# Fitting a minibinder to an S23 ribosomal protein

The binder covers a mostly helical surface of an S23 ribosomal protein from Bacteroidota, where isoleucines and leucines lie among lysines and other polar residues. All structures and changes in binding described here come from computation, not experiment.

The target's sequence is: MGFKFEKLIAWQKALGLSADIHELTLNFPQDEKYILTSQIKRAADSINLNIAEGSTGQTNKQFSVFLGYAIRSGIEVIACLHTAKKRGLIDLENFNKNYDRTEEVIKITQGLRNSLRNGDQSVD

The 63-residue minibinder starts as: MKEEAKKVYKNFKKDPDGAALLNIFESSESIDDLEKKAKKLAKKKGSSKIENAYYELIGMLQL

Predicted starting complex, target first:
Amino acid sequence: MGFKFEKLIAWQKALGLSADIHELTLNFPQDEKYILTSQIKRAADSINLNIAEGSTGQTNKQFSVFLGYAIRSGIEVIACLHTAKKRGLIDLENFNKNYDRTEEVIKITQGLRNSLRNGDQSVD
Amino acid sequence: MKEEAKKVYKNFKKDPDGAALLNIFESSESIDDLEKKAKKLAKKKGSSKIENAYYELIGMLQL
């Protein structure tokens, strides 16, 4: 029972990343809330939302397109993490932790996307 | 779920490290155990093929 995307490890990991990024930004200065804070949180949330939307599509091709959007959102999170570190908003430990978690989500999402091409063929 | 792993394993028939990865997938009792064992194998071998296969298998898994 429930939606297909709820059982996908890629979606579950992306959802966890959204929570991690939320926690990361709780201490960002107020003057960052409408620029960097909103940018990184939107990008992080977009990963799991694109996986979910793609999973409801009619074809693997459509799913692959949305997984591509999810991956691009993950790359945006990485860029935002670098920006936050450069501005002194996060320390090296939090940068490394969230970088690694984001990279893992990107890699798993790429793996799912790749499987749609390989899984397209029936076993001969 | 195990059937998707077999598809990836077919791509690794010539690579003994692929068989080791499949055995880890078949023998692991949890996702955490699987990640620990698979990452350890990938690091030990230094192989991007093993890492890519791991992420493809994990991407296909559904709970």

Each step mutates the running best and is compared with it. Mutations are always in the binder.

## 1. What does L63K do at the end of the chain?

L63K is predicted to be deleterious. L63, in the binder's tail loop, forms a backbone-to-backbone hydrogen bond with target K7. Lysine has the same backbone, but its positive charge may be unwelcome near target lysines. The variant cannot be placed reliably, and the starting design stays.

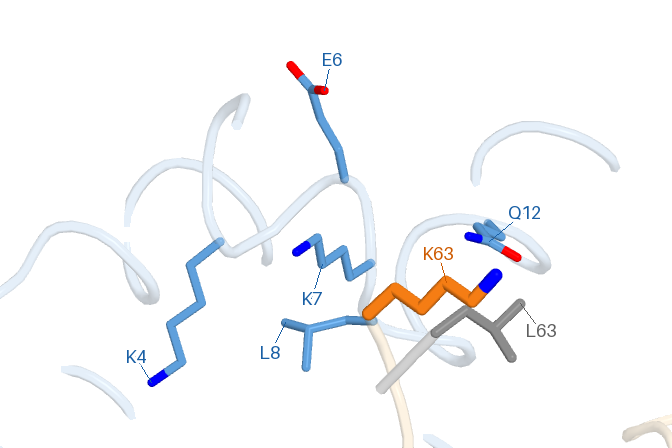
L63K is overlaid on the earlier pose near target K4, K7 and L8, with the old side chain gray, the new one orange and target residues blue. Each close-up shows one of several predicted models, with close polar atoms joined by dashes; a bond that most other predictions lack is treated as absent in the text.

## 2. How does Q62D fare next door?

Q62D is predicted to be neutral and is not kept. Glutamine rests against target K7 and L8, which the shorter aspartate only grazes, while binder L63 gains contact with target I9. The loss and gain may offset each other.

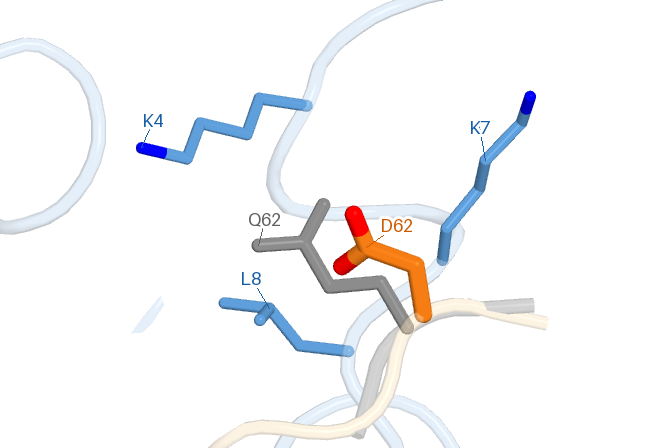
Q62D is shown with target K4, K7 and L8.

## 3. What comes of moving a branch point with I58L?

I58L is expected to neither help nor hurt. In helix 4, isoleucine lies against target I9 and I108, whereas leucine keeps only I9. A similarly sized hydrophobic residue seems sufficient, though the running best retains isoleucine.

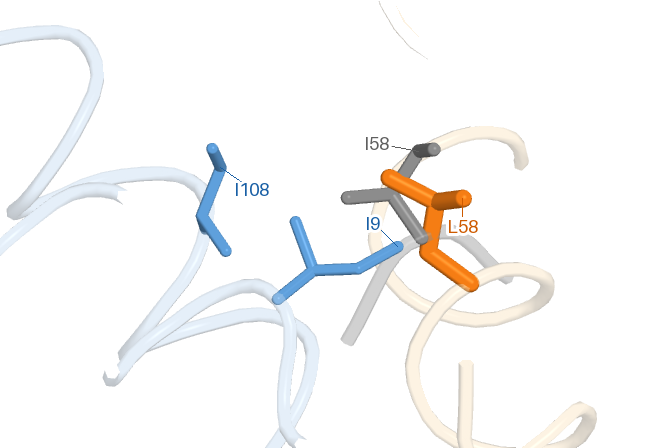
I58L appears beside target I9 and I108.

## 4. What happens when E56D shortens an acidic side chain?

The variant is expected to be a weaker binder and is dropped. From helix 4, E56 meets target N114 and S115 and hydrogen bonds to N118. Aspartate keeps the charge but has less reach and suits helices less well. Either could matter, although its position on the target is uncertain.

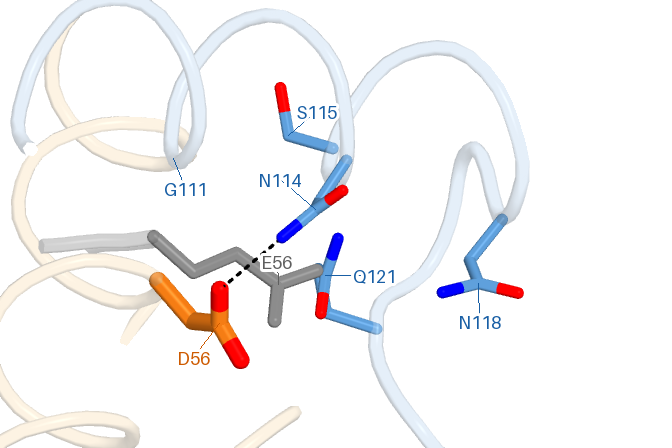
E56D is drawn with target N114, S115 and N118.

## 5. What follows when G59N adds a side chain to helix 4?

G59N is expected to hurt, so glycine stays. G59 just brushes target I108 and L112, and the variant has no dependable placement. Asparagine plausibly crowds a close approach between helices while bringing a polar group to a hydrophobic patch.

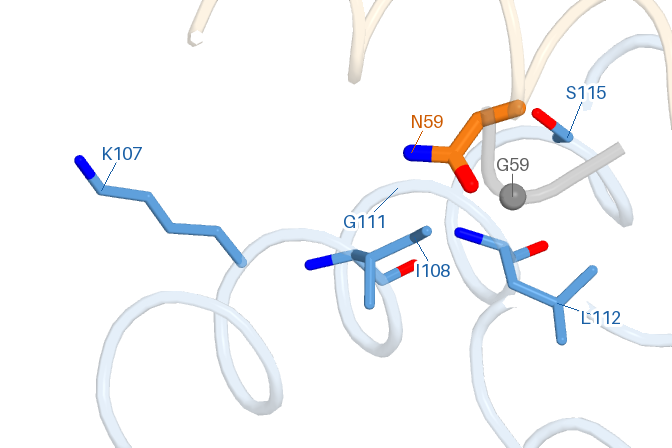
G59N is shown near target I108, G111 and L112.

## 6. How does S27E in helix 2 affect binding?

The mutation is predicted to be neutral and is left behind. Neither serine nor glutamate makes lasting contact with the target, so the added charge apparently has no partner there.

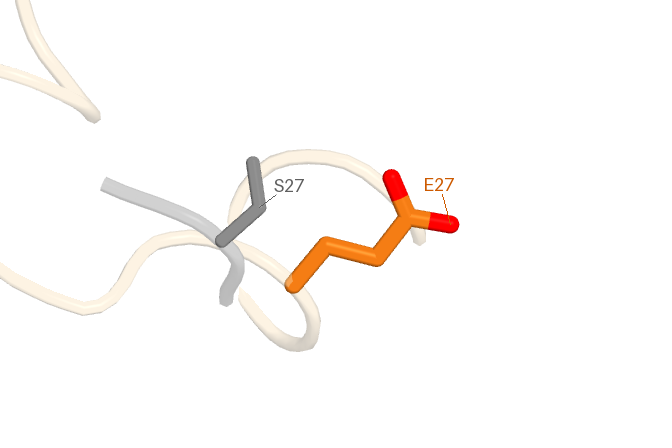
S27E is shown with no target residue close enough to draw.

## 7. What about A20E, earlier in that helix?

A20E is expected to bind about as well as the running best, which stands. Alanine has no regular contact with the target. The variant's pose is uncertain, so what glutamate touches is unknown.

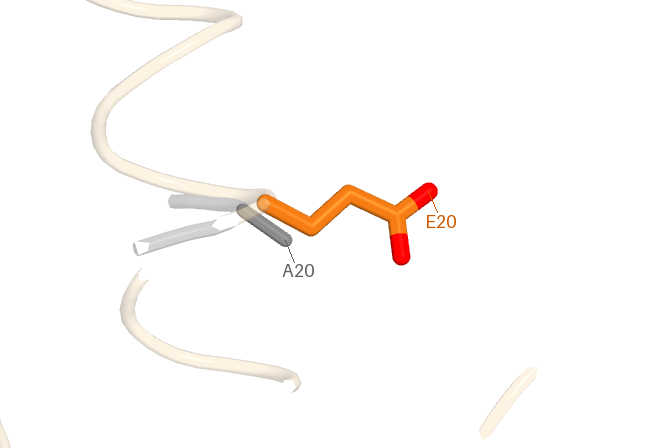
A20E appears without any target residue in range.

## 8. What do N11F and Y55F do together?

The pair is predicted to be deleterious and is discarded. N11 in helix 1 only skims target N118, while Y55 in helix 4 lies against target K107 and I108. One mutation adds a hydrophobic ring and the other removes a hydroxyl. With both changed and no reliable pose, neither can be singled out.

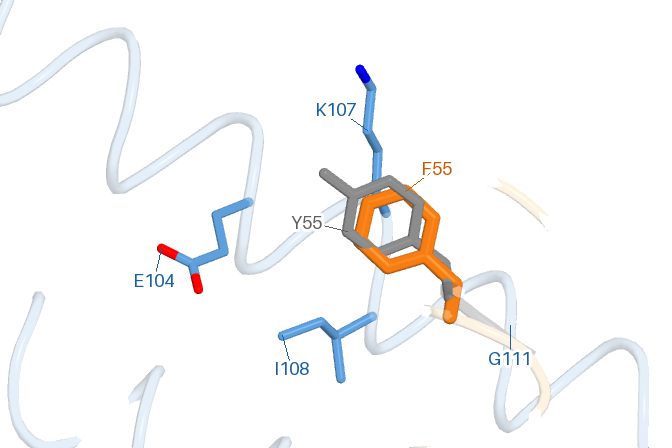
Y55F is drawn with target E104, K107 and I108.

## 9. What does reversing a charge with E51R do?

E51R is predicted to be neutral and is not adopted. E51 in helix 4 forms a salt bridge with target K7's distant neighbor in the sequence, K107, which arginine cannot reproduce. That bridge may contribute little, but the variant's placement is too doubtful to tell.

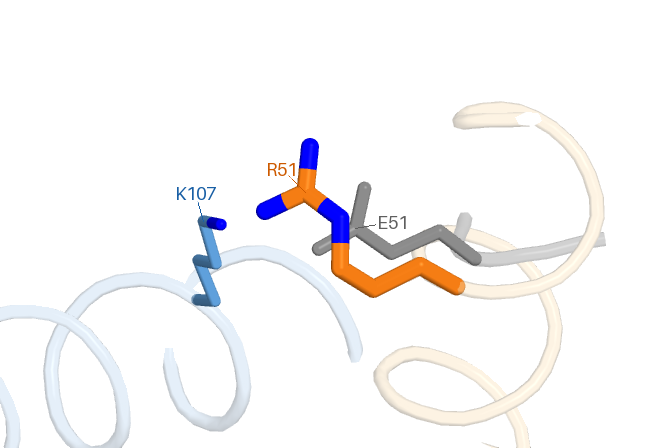
E51R is overlaid on the earlier pose beside target K107.

## 10. How does the tail respond to L63Q?

L63Q is expected to hurt, and leucine remains. The variant cannot be positioned with confidence, leaving the backbone hydrogen bond to target K7 in doubt. Since uncharged glutamine and charged lysine both fare worse, lost hydrophobic character is a likelier shared cause than repulsion.

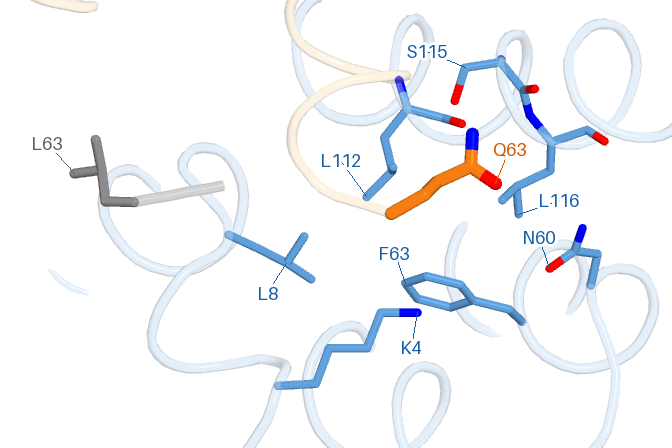
L63Q is overlaid on the earlier pose, with target residues including K4, L8 and L112.

## 11. What is the effect of combining E51K and L61E?

This combination is expected to be a weaker binder and is set aside. Beforehand, E51 pairs with target K107 and the tail's L61 leans on target I9; afterward, the pose is unclear. The neutral result for E51R casts suspicion on L61E, which puts charge at a hydrophobic contact, but that mutation is not tested alone.

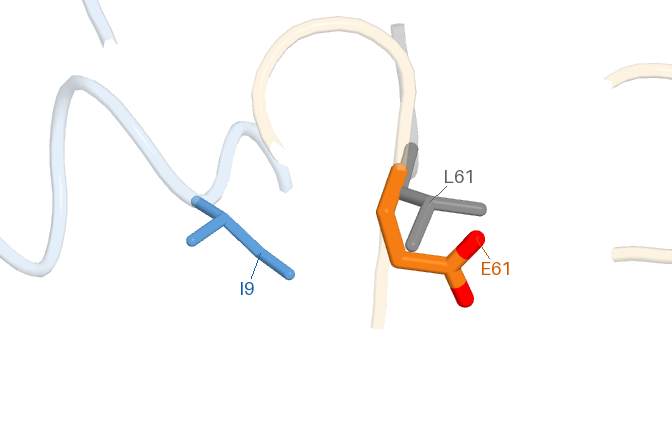
L61E is shown next to target I9.

## 12. What changes when E35Q removes a charge from helix 3?

E35Q is expected to make little difference, so glutamate stays. E35 forms a salt bridge with target K13 but also sits near the like-charged target E104. Glutamine would remove both an attraction and a repulsion, which may cancel, though no trustworthy pose supports this.

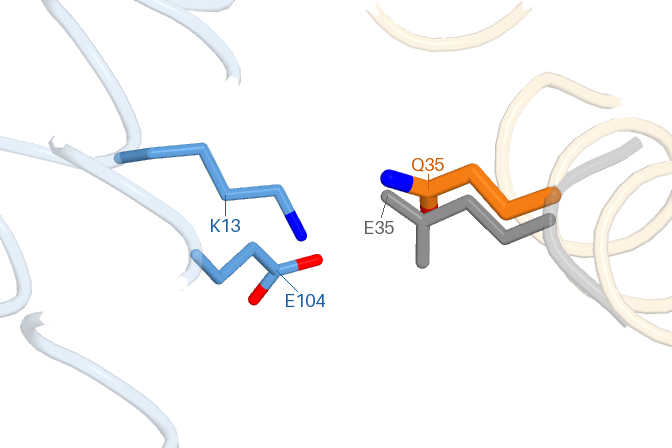
E35Q is drawn with target K13 and E104.

## 13. How does Q62L fare in the tail?

Q62L is predicted to be beneficial and joins the running best. Leucine keeps glutamine's contacts with target K7 and L8 and adds K4, while binder L63 settles against target I9. The salt bridges from binder E35 and K39 to target K13 and E104 are lost.

Lysines have long hydrocarbon stems, which together with L8 probably offer leucine a nonpolar surface. Q62D also brings L63 to I9 without a predicted gain, suggesting that leucine's own contacts matter.

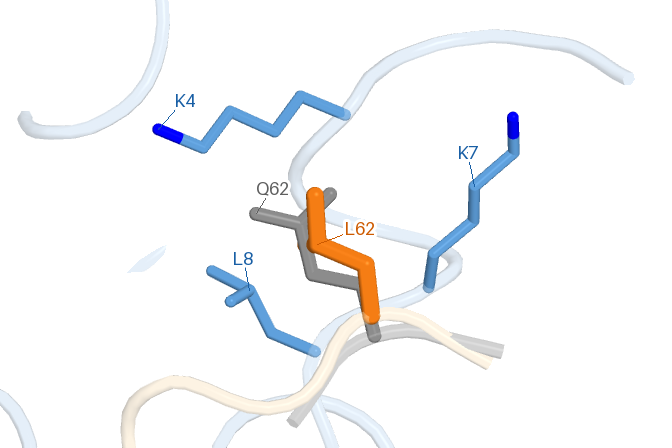
Q62L appears with target K4, K7 and L8.

## 14. What does N11Y do in helix 1?

N11Y is predicted to be neutral and is not carried forward. In the running best, N11 has no persistent target contact. Tyrosine reaches target N118 and G119 only glancingly, probably too lightly to matter.

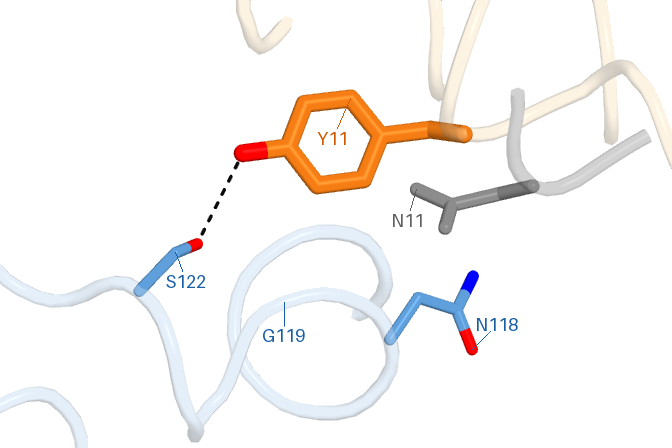
N11Y is shown near target N118, G119 and S122, with the old binder overlaid on the new pose.

## 15. What comes of pairing E3K with G18L?

Together they are expected to help, and both enter the running best. Neither E3 in helix 1 nor G18 in helix 2 holds a target contact. Afterward, K3 grazes target S122 and L18 still has no regular partner. These contacts do not explain the gain, and neither mutation can take the credit alone.

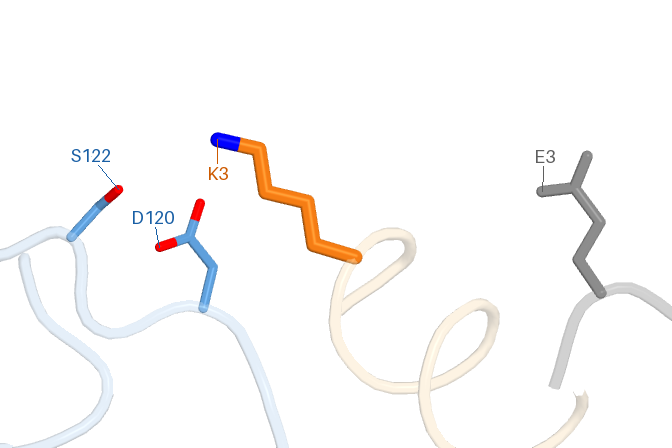
E3K is shown near target D120 and S122, with the old binder overlaid on the new pose.

## 16. How does helix 4 respond to E56M?

E56M is expected to be an equally good binder, and glutamate is retained. Methionine preserves the contacts with target N114 and S115 but loses the hydrogen bond to N118. Alongside E56D, this suggests that length or helix preference matters more here than charge.

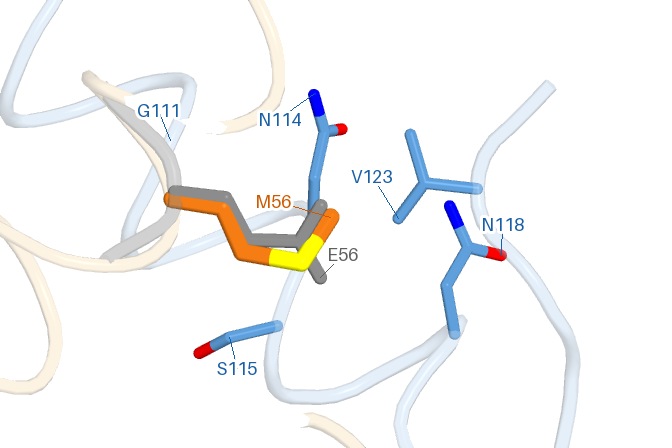
E56M is drawn with target N114, S115 and N118.

## 17. What does M1G do at the start of the chain?

M1G is predicted to be neutral and is not kept. In the running best, this loop methionine touches target K4 and L112. Glycine gives up those contacts, while binder K7 gains one with target G119. Either the changes balance or the chain's tip contributes little.

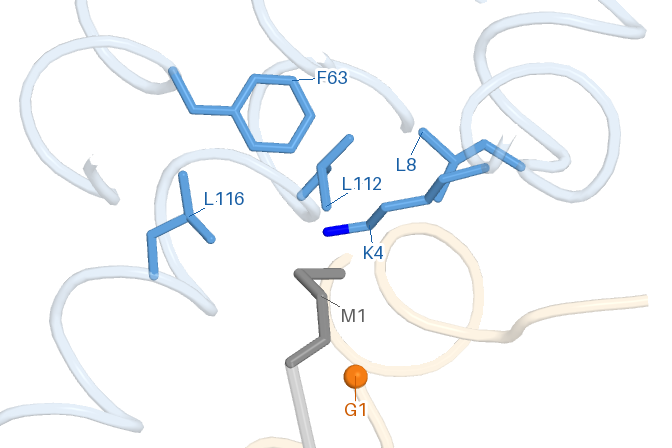
M1G appears with target K4, L8 and L112.

## 18. What happens with K7R and V8M in helix 1?

The pair is expected to neither help nor hurt, leaving the running best unchanged. Binder K7 hydrogen bonds to the backbone of target N118, whereas arginine finds no lasting partner. Unlike valine, M8 reaches target S115, but binder E56 loses its contact there. The result looks like an even trade.

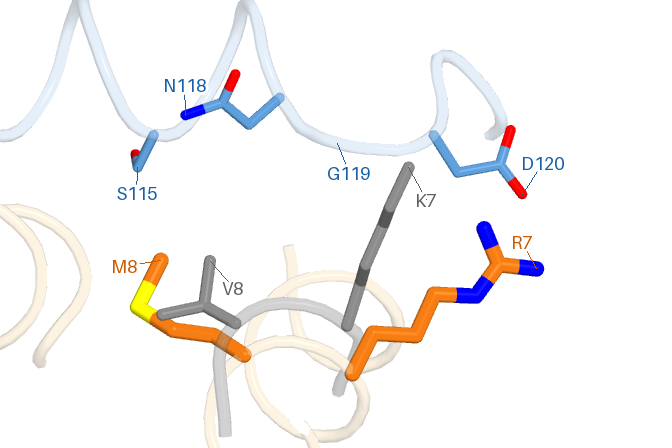
K7R and V8M are shown with target S115, N118 and G119.

## 19. What does an aromatic side chain do in L63W?

L63W is expected to be a stronger binder and becomes the running best. Tryptophan keeps leucine's backbone hydrogen bond with target K7 and its contact with target I9. Elsewhere, binder K39 regains its salt bridge with target E104, binder Y55 now rests on and hydrogen bonds to E104, and binder E56 loses target S115.

The broad ring may cover I9 better or shift how the binder sits. A preference for hydrophobic bulk would also fit the results for lysine and glutamine.

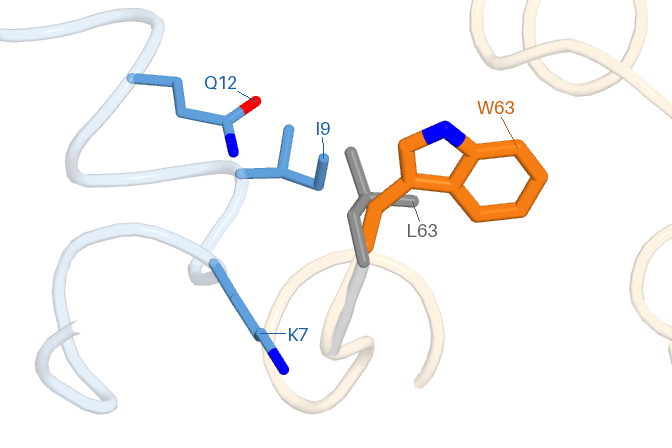
L63W is drawn with target K7, I9 and Q12.

## What does this target want from a binder?

The overall best design carries E3K, G18L, Q62L and L63W. It is expected to be a far stronger binder than the start, and its interface is modelled with confidence.

Its sequence is: MKKEAKKVYKNFKKDPDLAALLNIFESSESIDDLEKKAKKLAKKKGSSKIENAYYELIGMLLW

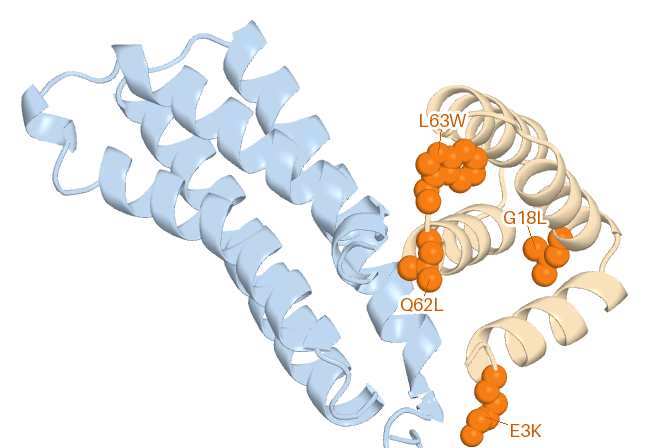
The final complex shows the target in pale blue and the binder in pale orange, with side chains that differ from the start as orange spheres.

The predictions favor a hydrophobic tail. Leucine at position 62 lies against target K4, K7 and L8, and tryptophan at 63 meets target I9 while its backbone bonds to target K7. Binder I31 and I58 also gather on I9, with I58 reaching target I108, although leucine is tolerated at 58.

Along helix 4, they favor glycine over asparagine at 59 and a long side chain, glutamate or methionine, at 56. In the final model, E56 touches target G111 and N114 and pairs with R117. Y55 spans target E104, K107 and I108, and M60 rests on target S115. Binder E35, K39 and E51 form salt bridges with target K13, E104 and K107 respectively, but those from E35 and E51 appear individually dispensable.

The predictions argue against lysine or glutamine at 63, aspartate at 56 and asparagine at 59. They also disfavor N11F with Y55F and E51K with L61E, so keeping tyrosine at 55 and leucine at 61 is the cautious choice.